User: The target is a DUF1640 domain-containing protein from an Alphaproteobacteria bacterium: MRDKKDMSEMTDSEVSFRKFLKNLGVTTHKELESLINKKIEDGELSENSSLNITAQIKIEELNFNHTINSTLLLPKKND
The starting design is a 76-residue minibinder: MTITIEIELSKEMLEAMQRMFKKFNMSREEAIEMFGEGFLGGLNVSIRNNSEEAFEEYLDEFFDFIDALAEAAENQ

Computed backbone of the complex, before any changes:
Amino acid sequence: MRDKKDMSEMTDSEVSFRKFLKNLGVTTHKELESLINKKIEDGELSENSSLNITAQIKIEELNFNHTINSTLLLPKKND
Amino acid sequence: MTITIEIELSKEMLEAMQRMFKKFNMSREEAIEMFGEGFLGGLNVSIRNNSEEAFEEYLDEFFDFIDALAEAAENQ
Repeated sequence: MRDKKDMSEMTDSEVSFRKFLKNLGVTTHKELESLINKKIEDGELSENSSLNITAQIKIEELNFNHTINSTLLLPKKND
Repeated sequence: MTITIEIELSKEMLEAMQRMFKKFNMSREEAIEMFGEGFLGGLNVSIRNNSEEAFEEYLDEFFDFIDALAEAAENQ
């Protein structure tokens, strides 16, 4: 069994990046959940359907932009 | 309809990400692509399951996988 990498074994920037990702994901999930639920309530989206999503990844210091397109599968009713 | 998410990374965050993937000889663009695909995959899991915790669990498994691959690459 492989042990999980300990935070004491990571650089400060690695720790910061992993924390950034967790926070970004949780925050984004909450915002999407709220938006999706409102749209379903308004009749603009259906439960158990798919939604197109685009992630724009920007690194301003490098004047870099990258776009990734995907789909999200919405949850079933009463979940 | 299409929802757009803007993810702003600093140069420091990019360097941290590249350091994590360094042992796989990824280009900067490949590392960013993997990050983006991993993040969107995590959102897909979390939204489908109505669970913020599912995102965190997905990301923990992703990091464990990356760490394991990096260690295996070092032993070759």
Where do they meet?

Advisor: The binder's strand pairs with the target's strand along N52 to K58. Its three helices cover neighbouring strand residues and a target helix bearing F17, F20, L21, L24, T28 and L32. All structures and binding effects here are computed rather than measured.

User: The first step changes binder E12, which grazes target E61. In the model, does E12→D tighten or loosen the complex?

Advisor: Neither; the modelled complex is about as tight. D12 makes no steady target contact, so there is probably little at stake. The starting design remains the running best.

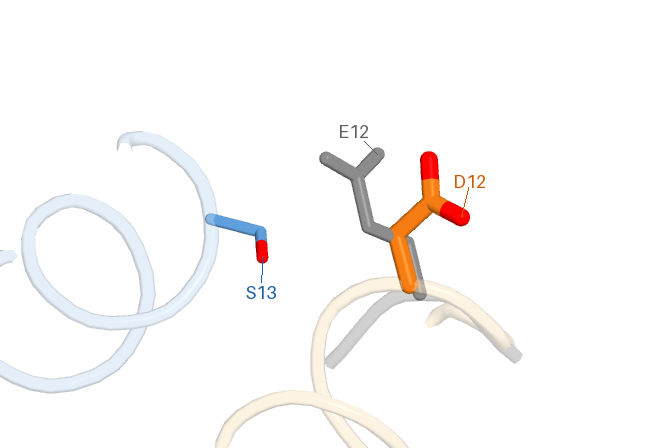
E12→D near target S13, with the old side chain gray, the new one orange and target residues blue. Here and below, any dashes link polar atoms that lie close in one sampled model; only those that persist from model to model count as bonds in the text.

User: Binder strand residue I3 rests against target L32, L35 and L51. Summarise the predicted binding consequence of I3→V.

Advisor: Essentially unaltered binding. V3 trades target L32 for I53 and keeps its backbone hydrogen bonds, so a smaller branched hydrophobe seems sufficient. The running best stands.

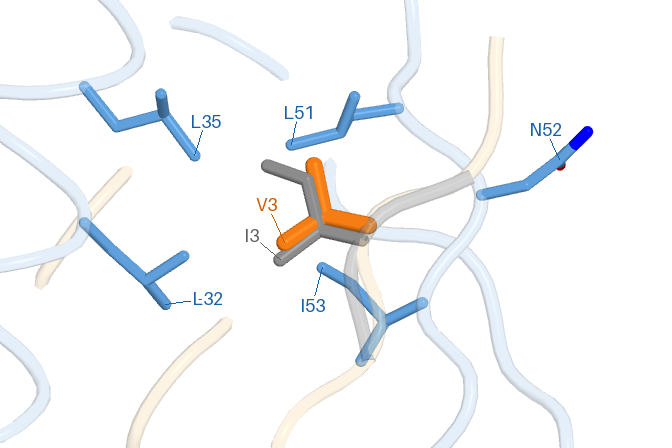
I3→V with target L32, L35, L51, N52 and I53.

User: M13, in the binder's first helix, touches target S16, F17 and F20. Which direction does predicted affinity move with M13→Q?

Advisor: It stays about level, so the change is dropped. Q13 touches only F17, suggesting the other contacts are dispensable.

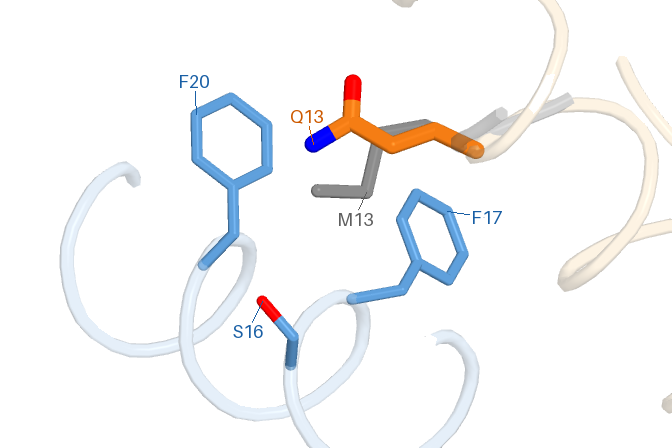
M13→Q with target S16, F17 and F20.

User: Binder E37 skims target I68, while L59, in the third helix, meets target L21 and K22. Do E37→A and L59→Y tighten or loosen the modelled complex?

Advisor: Neither, and the pair is left behind. A37 still skims I68. Y59 keeps the leucine's partners and hydrogen-bonds to target R18's backbone, so a ring apparently fits without evident benefit.

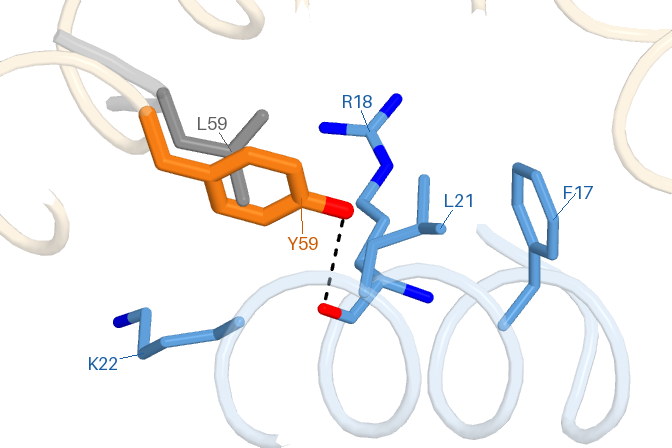
L59→Y with target F17, R18, L21 and K22.

User: Binder L9 lies against target F20 and I57 and pairs with K58's backbone. Binder E33 hydrogen-bonds to target H66 and touches I68. What is predicted for L9→D with E33→M?

Advisor: Reduced binding, so both are discarded. D9 loses all steady target contact, and M33 only brushes H66. A charge in a greasy site could well disturb the strand pairing, but the lost H66 bond may matter too.

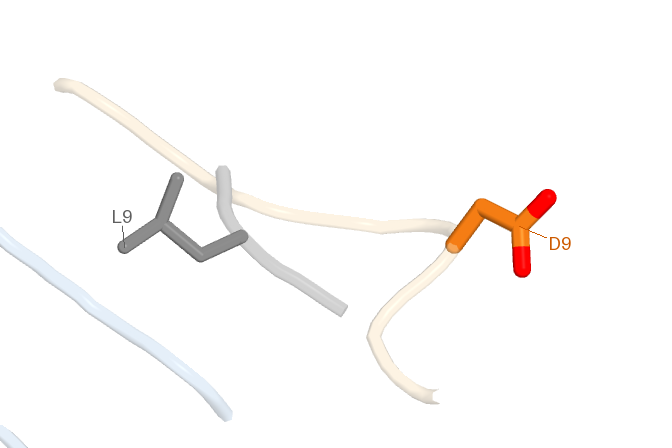
L9→D, with the old binder laid onto the new pose and no target residue close enough to draw.

User: Binder M1 touches target K39, L45 and L51. Where does predicted affinity go with M1→A plus E12→D, at the position grazing target E61?

Advisor: Nowhere much, and the running best stands. A1 keeps only its backbone bond to target N52, and D12 has no steady partner. Packing at the binder's tip appears optional.

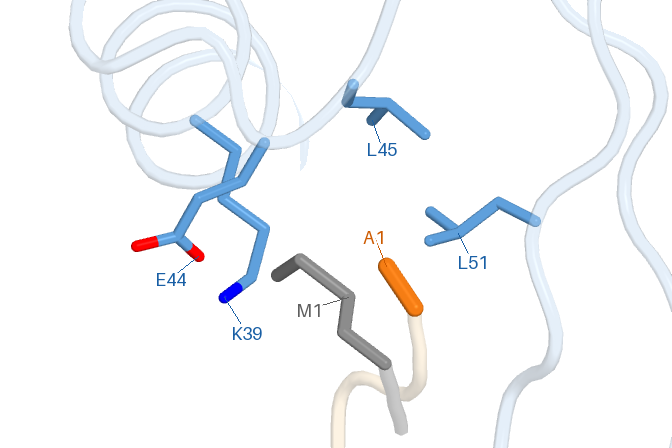
M1→A with target K39, E44, L45 and L51.

User: Does M1→D alone, replacing that same methionine, tighten or loosen the modelled complex?

Advisor: Neither, so it is not kept. D1 forms a salt bridge with target K39 but sits near target E44, and the attraction may be offset by repulsion and lost packing.

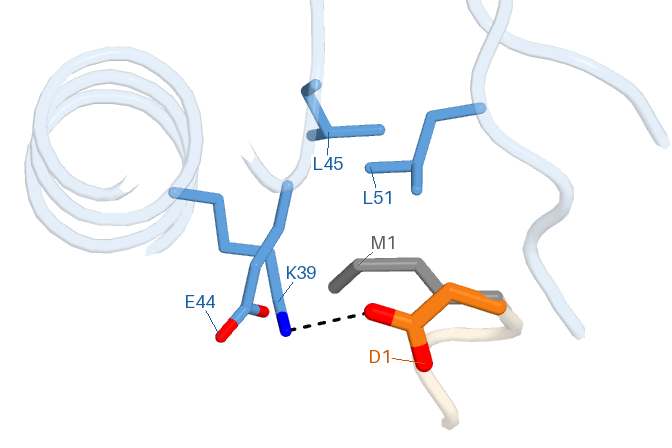
M1→D with target K39, E44, L45 and L51.

User: Back to binder I3, against target L32, L35 and L51. Summarise the prediction for I3→S.

Advisor: Reduced binding; isoleucine stays. S3 preserves the backbone bonds to target N52 and T54 but loses the packing against all three leucines. Since valine is tolerated, this spot probably needs a hydrophobic side chain as well as strand pairing.

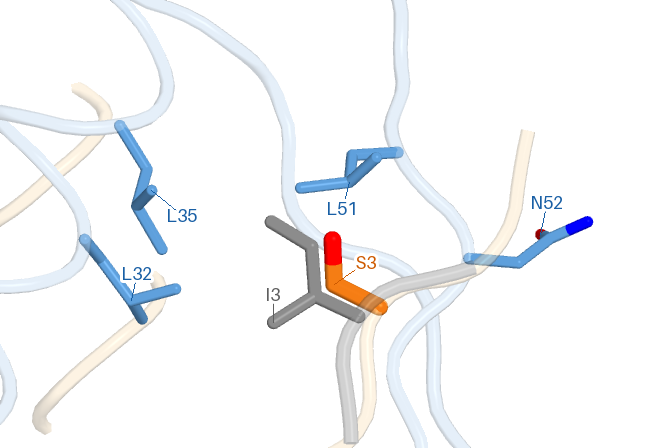
I3→S with target L32, L35, L51 and N52.

User: Binder loop residue S10 lightly touches target I59 and E61. Which way does predicted affinity move with S10→F?

Advisor: It stays put, as does the running best. F10 touches the same residues just as lightly, apparently finding no pocket to fill.

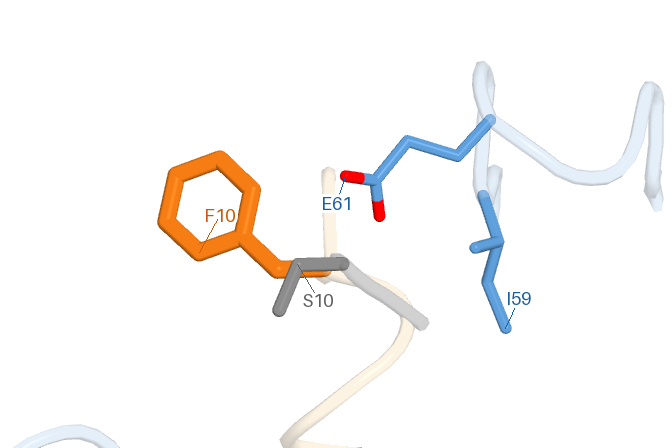
S10→F with target I59 and E61.

User: On the binder's strand, T4 leans on target Q56. Does T4→E tighten or loosen the modelled complex?

Advisor: Neither, and it is set aside. E4 leaves Q56 and grazes target T54. Strand side chains alternate sides, so this one likely points away from the hydrophobic core and tolerates a charge.

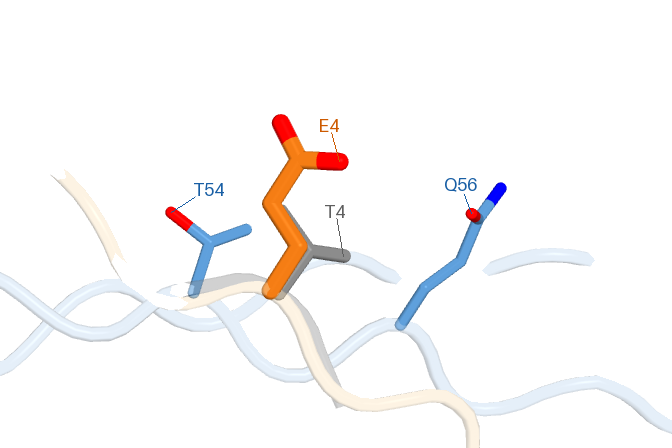
T4→E with target T54 and Q56.

User: L43, in the binder's second helix, contacts target T28, H29 and L32. What is the predicted consequence of L43→I?

Advisor: Much the same binding, so leucine remains. I43 shifts to target G25 and T28, suggesting either shape can cover this stretch of helix.

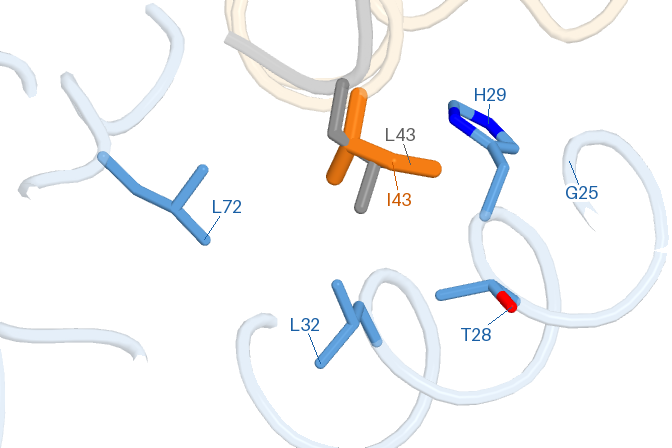
L43→I with target G25, T28, H29, L32 and L72.

User: Binder S10 skims target I59 and E61, and binder R28 skims target L62. Where do S10→T and R28→L take predicted affinity?

Advisor: Nowhere appreciable; neither is kept. T10 brushes E61, while L28 settles against target F64. Binder L43 loses some packing, which may offset that new hydrophobic contact.

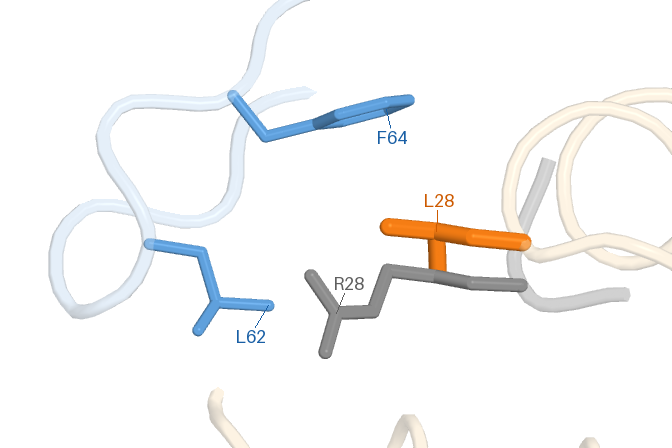
R28→L with target L62 and F64.

User: In the binder's third helix, E56 touches target V26 and E71 has no steady partner. Do E56→H and E71→V tighten or loosen the modelled complex?

Advisor: Neither, leaving the starting design as the running best. H56 keeps V26 and adds target K22, while V71 stays clear. Neither acid seems essential.

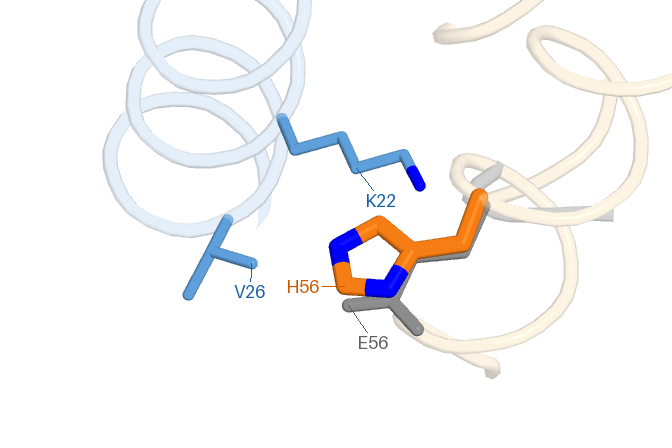
E56→H with target K22 and V26.

User: Binder I3 meets target L32, L35 and L51, and first-helix A16 meets target S13 and F17. Summarise the prediction for I3→V with A16→V.

Advisor: Enhanced binding, making this the running best. V3 keeps L35 and L51, while V16 holds S13 and F17 and also reaches target E14. Since I3→V alone is neutral, fuller packing by V16 is the likely source, though the changes could act together.

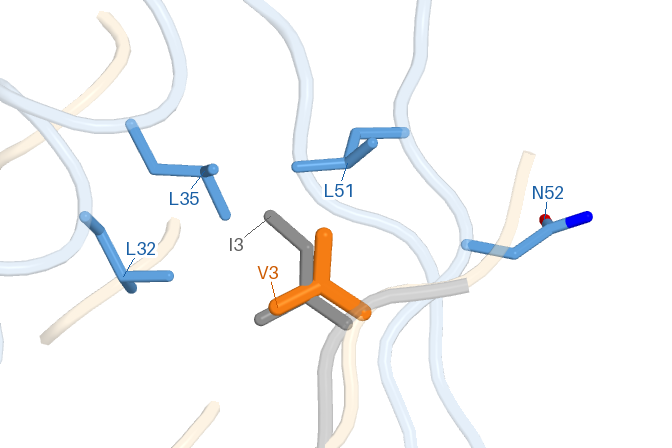
I3→V with target L32, L35, L51 and N52.

User: In that design, strand residue I5 sits against target T28, I53 and A55. Binder K11 touches target E61 and L62. Which direction does predicted affinity move with I5→Y and K11→Y?

Advisor: Sharply downward, so both are discarded. Y11 keeps the lysine's contacts, while Y5 trades target A55 for L32, and binder I7 loses target I57. A bulky ring may crowd the space between the target's helix and strand, but neither change is tested alone.

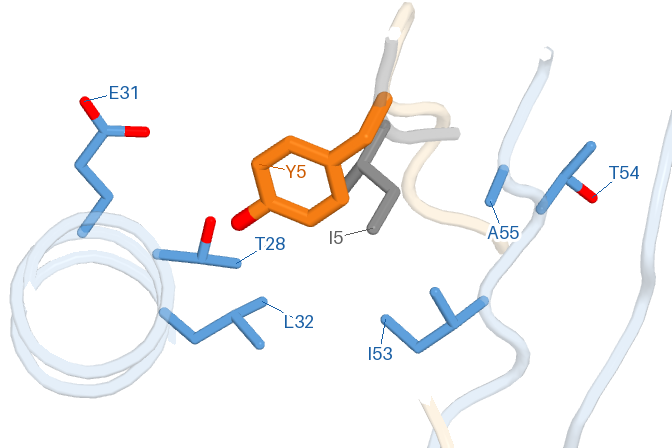
I5→Y with target T28, E31, L32, I53, T54 and A55.

User: Binder M1 touches target K39, L45 and L51, and third-helix F63 covers target F17, R18 and L21. Do M1→K and F63→D tighten or loosen the modelled complex?

Advisor: They loosen it, and the running best stands. K1 only grazes target L51 and N52, while D63 gives up the ring's packing for a salt bridge with target K4. Position 1 tolerates other changes, so the lost ring is the likelier cause, though a lysine near target K39 could contribute.

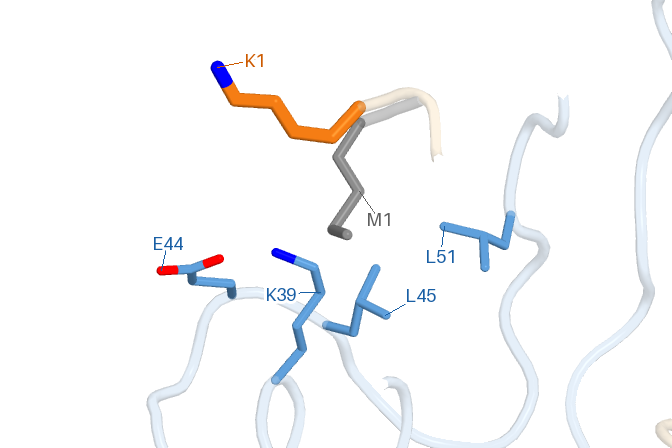
M1→K with target K39, E44, L45 and L51.

User: Binder E33 hydrogen-bonds to target H66 and touches I68. Binder E52 contacts target V26, H29 and K30, close to the target's own E33. What is predicted for E33→Q with E52→A?

Advisor: Enhanced binding, and both join the running best. Q33 preserves the glutamate's contacts without its charge. A52 touches only H29, and the like-charge pairing with target E33 is gone. Relieved repulsion is plausible, but the two effects cannot be separated.

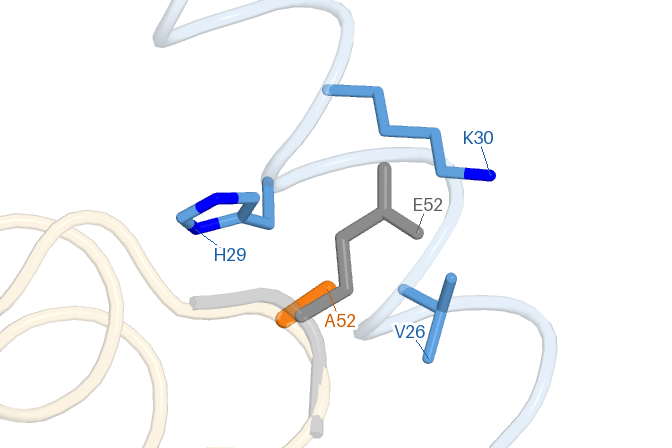
E52→A with target V26, H29 and K30.

User: R19, in the binder's first helix, brushes target T11. Where does predicted affinity go with R19→S?

Advisor: Upward, so it is carried forward. S19 has no steady target contact, and distant binder A52 gains a backbone hydrogen bond to target H29. The contacts do not clearly explain the gain.

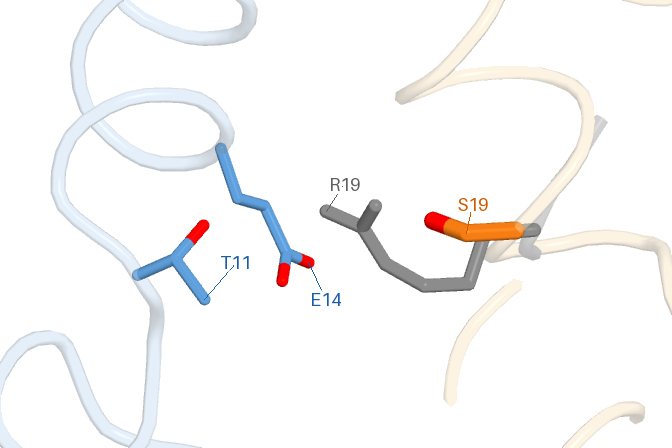
R19→S with target T11 and E14.

User: Which design is best overall?

Advisor: The one carrying I3→V, A16→V, R19→S, E33→Q and E52→A, which is predicted to bind far better than the start, with a confidently modelled interface.
Its sequence is: MTVTIEIELSKEMLEVMQSMFKKFNMSREEAIQMFGEGFLGGLNVSIRNNSAEAFEEYLDEFFDFIDALAEAAENQ

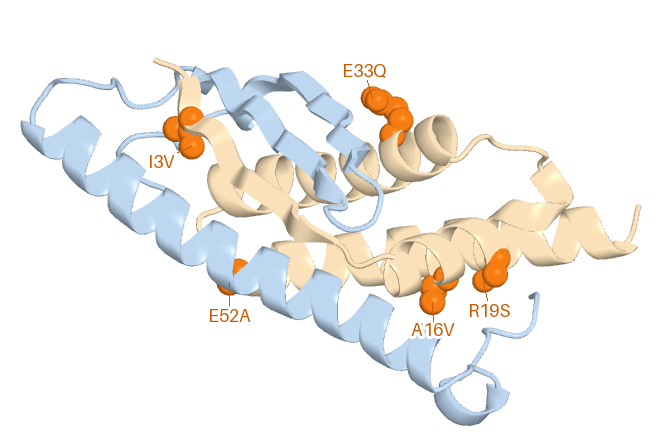
The whole final complex, target pale blue and binder pale orange, with side chains that differ from the start as orange spheres.

User: What does this target want from a binder?

Advisor: The predictions favor a strand paired with target N52 to K58, with aliphatic side chains at binder positions 3, 5, 7 and 9. Valine or isoleucine suits position 3, whereas serine does not. They also favor hydrophobic cover for the target's helix, including valine at binder 16 against target F17, leucine or isoleucine at 43, and phenylalanine at 63 over target R18 and L21.

Around the edges, the best model has a neutral hydrogen-bonding side chain at binder 33 facing target H66, and small uncharged residues at 19 and 52. Binder positions 1, 4, 10 and 12 look permissive, and extra contacts alone do not reliably help. The predictions caution against aspartate at 9 or 63 and a bulky ring at 5, although each of those warnings comes from a paired change.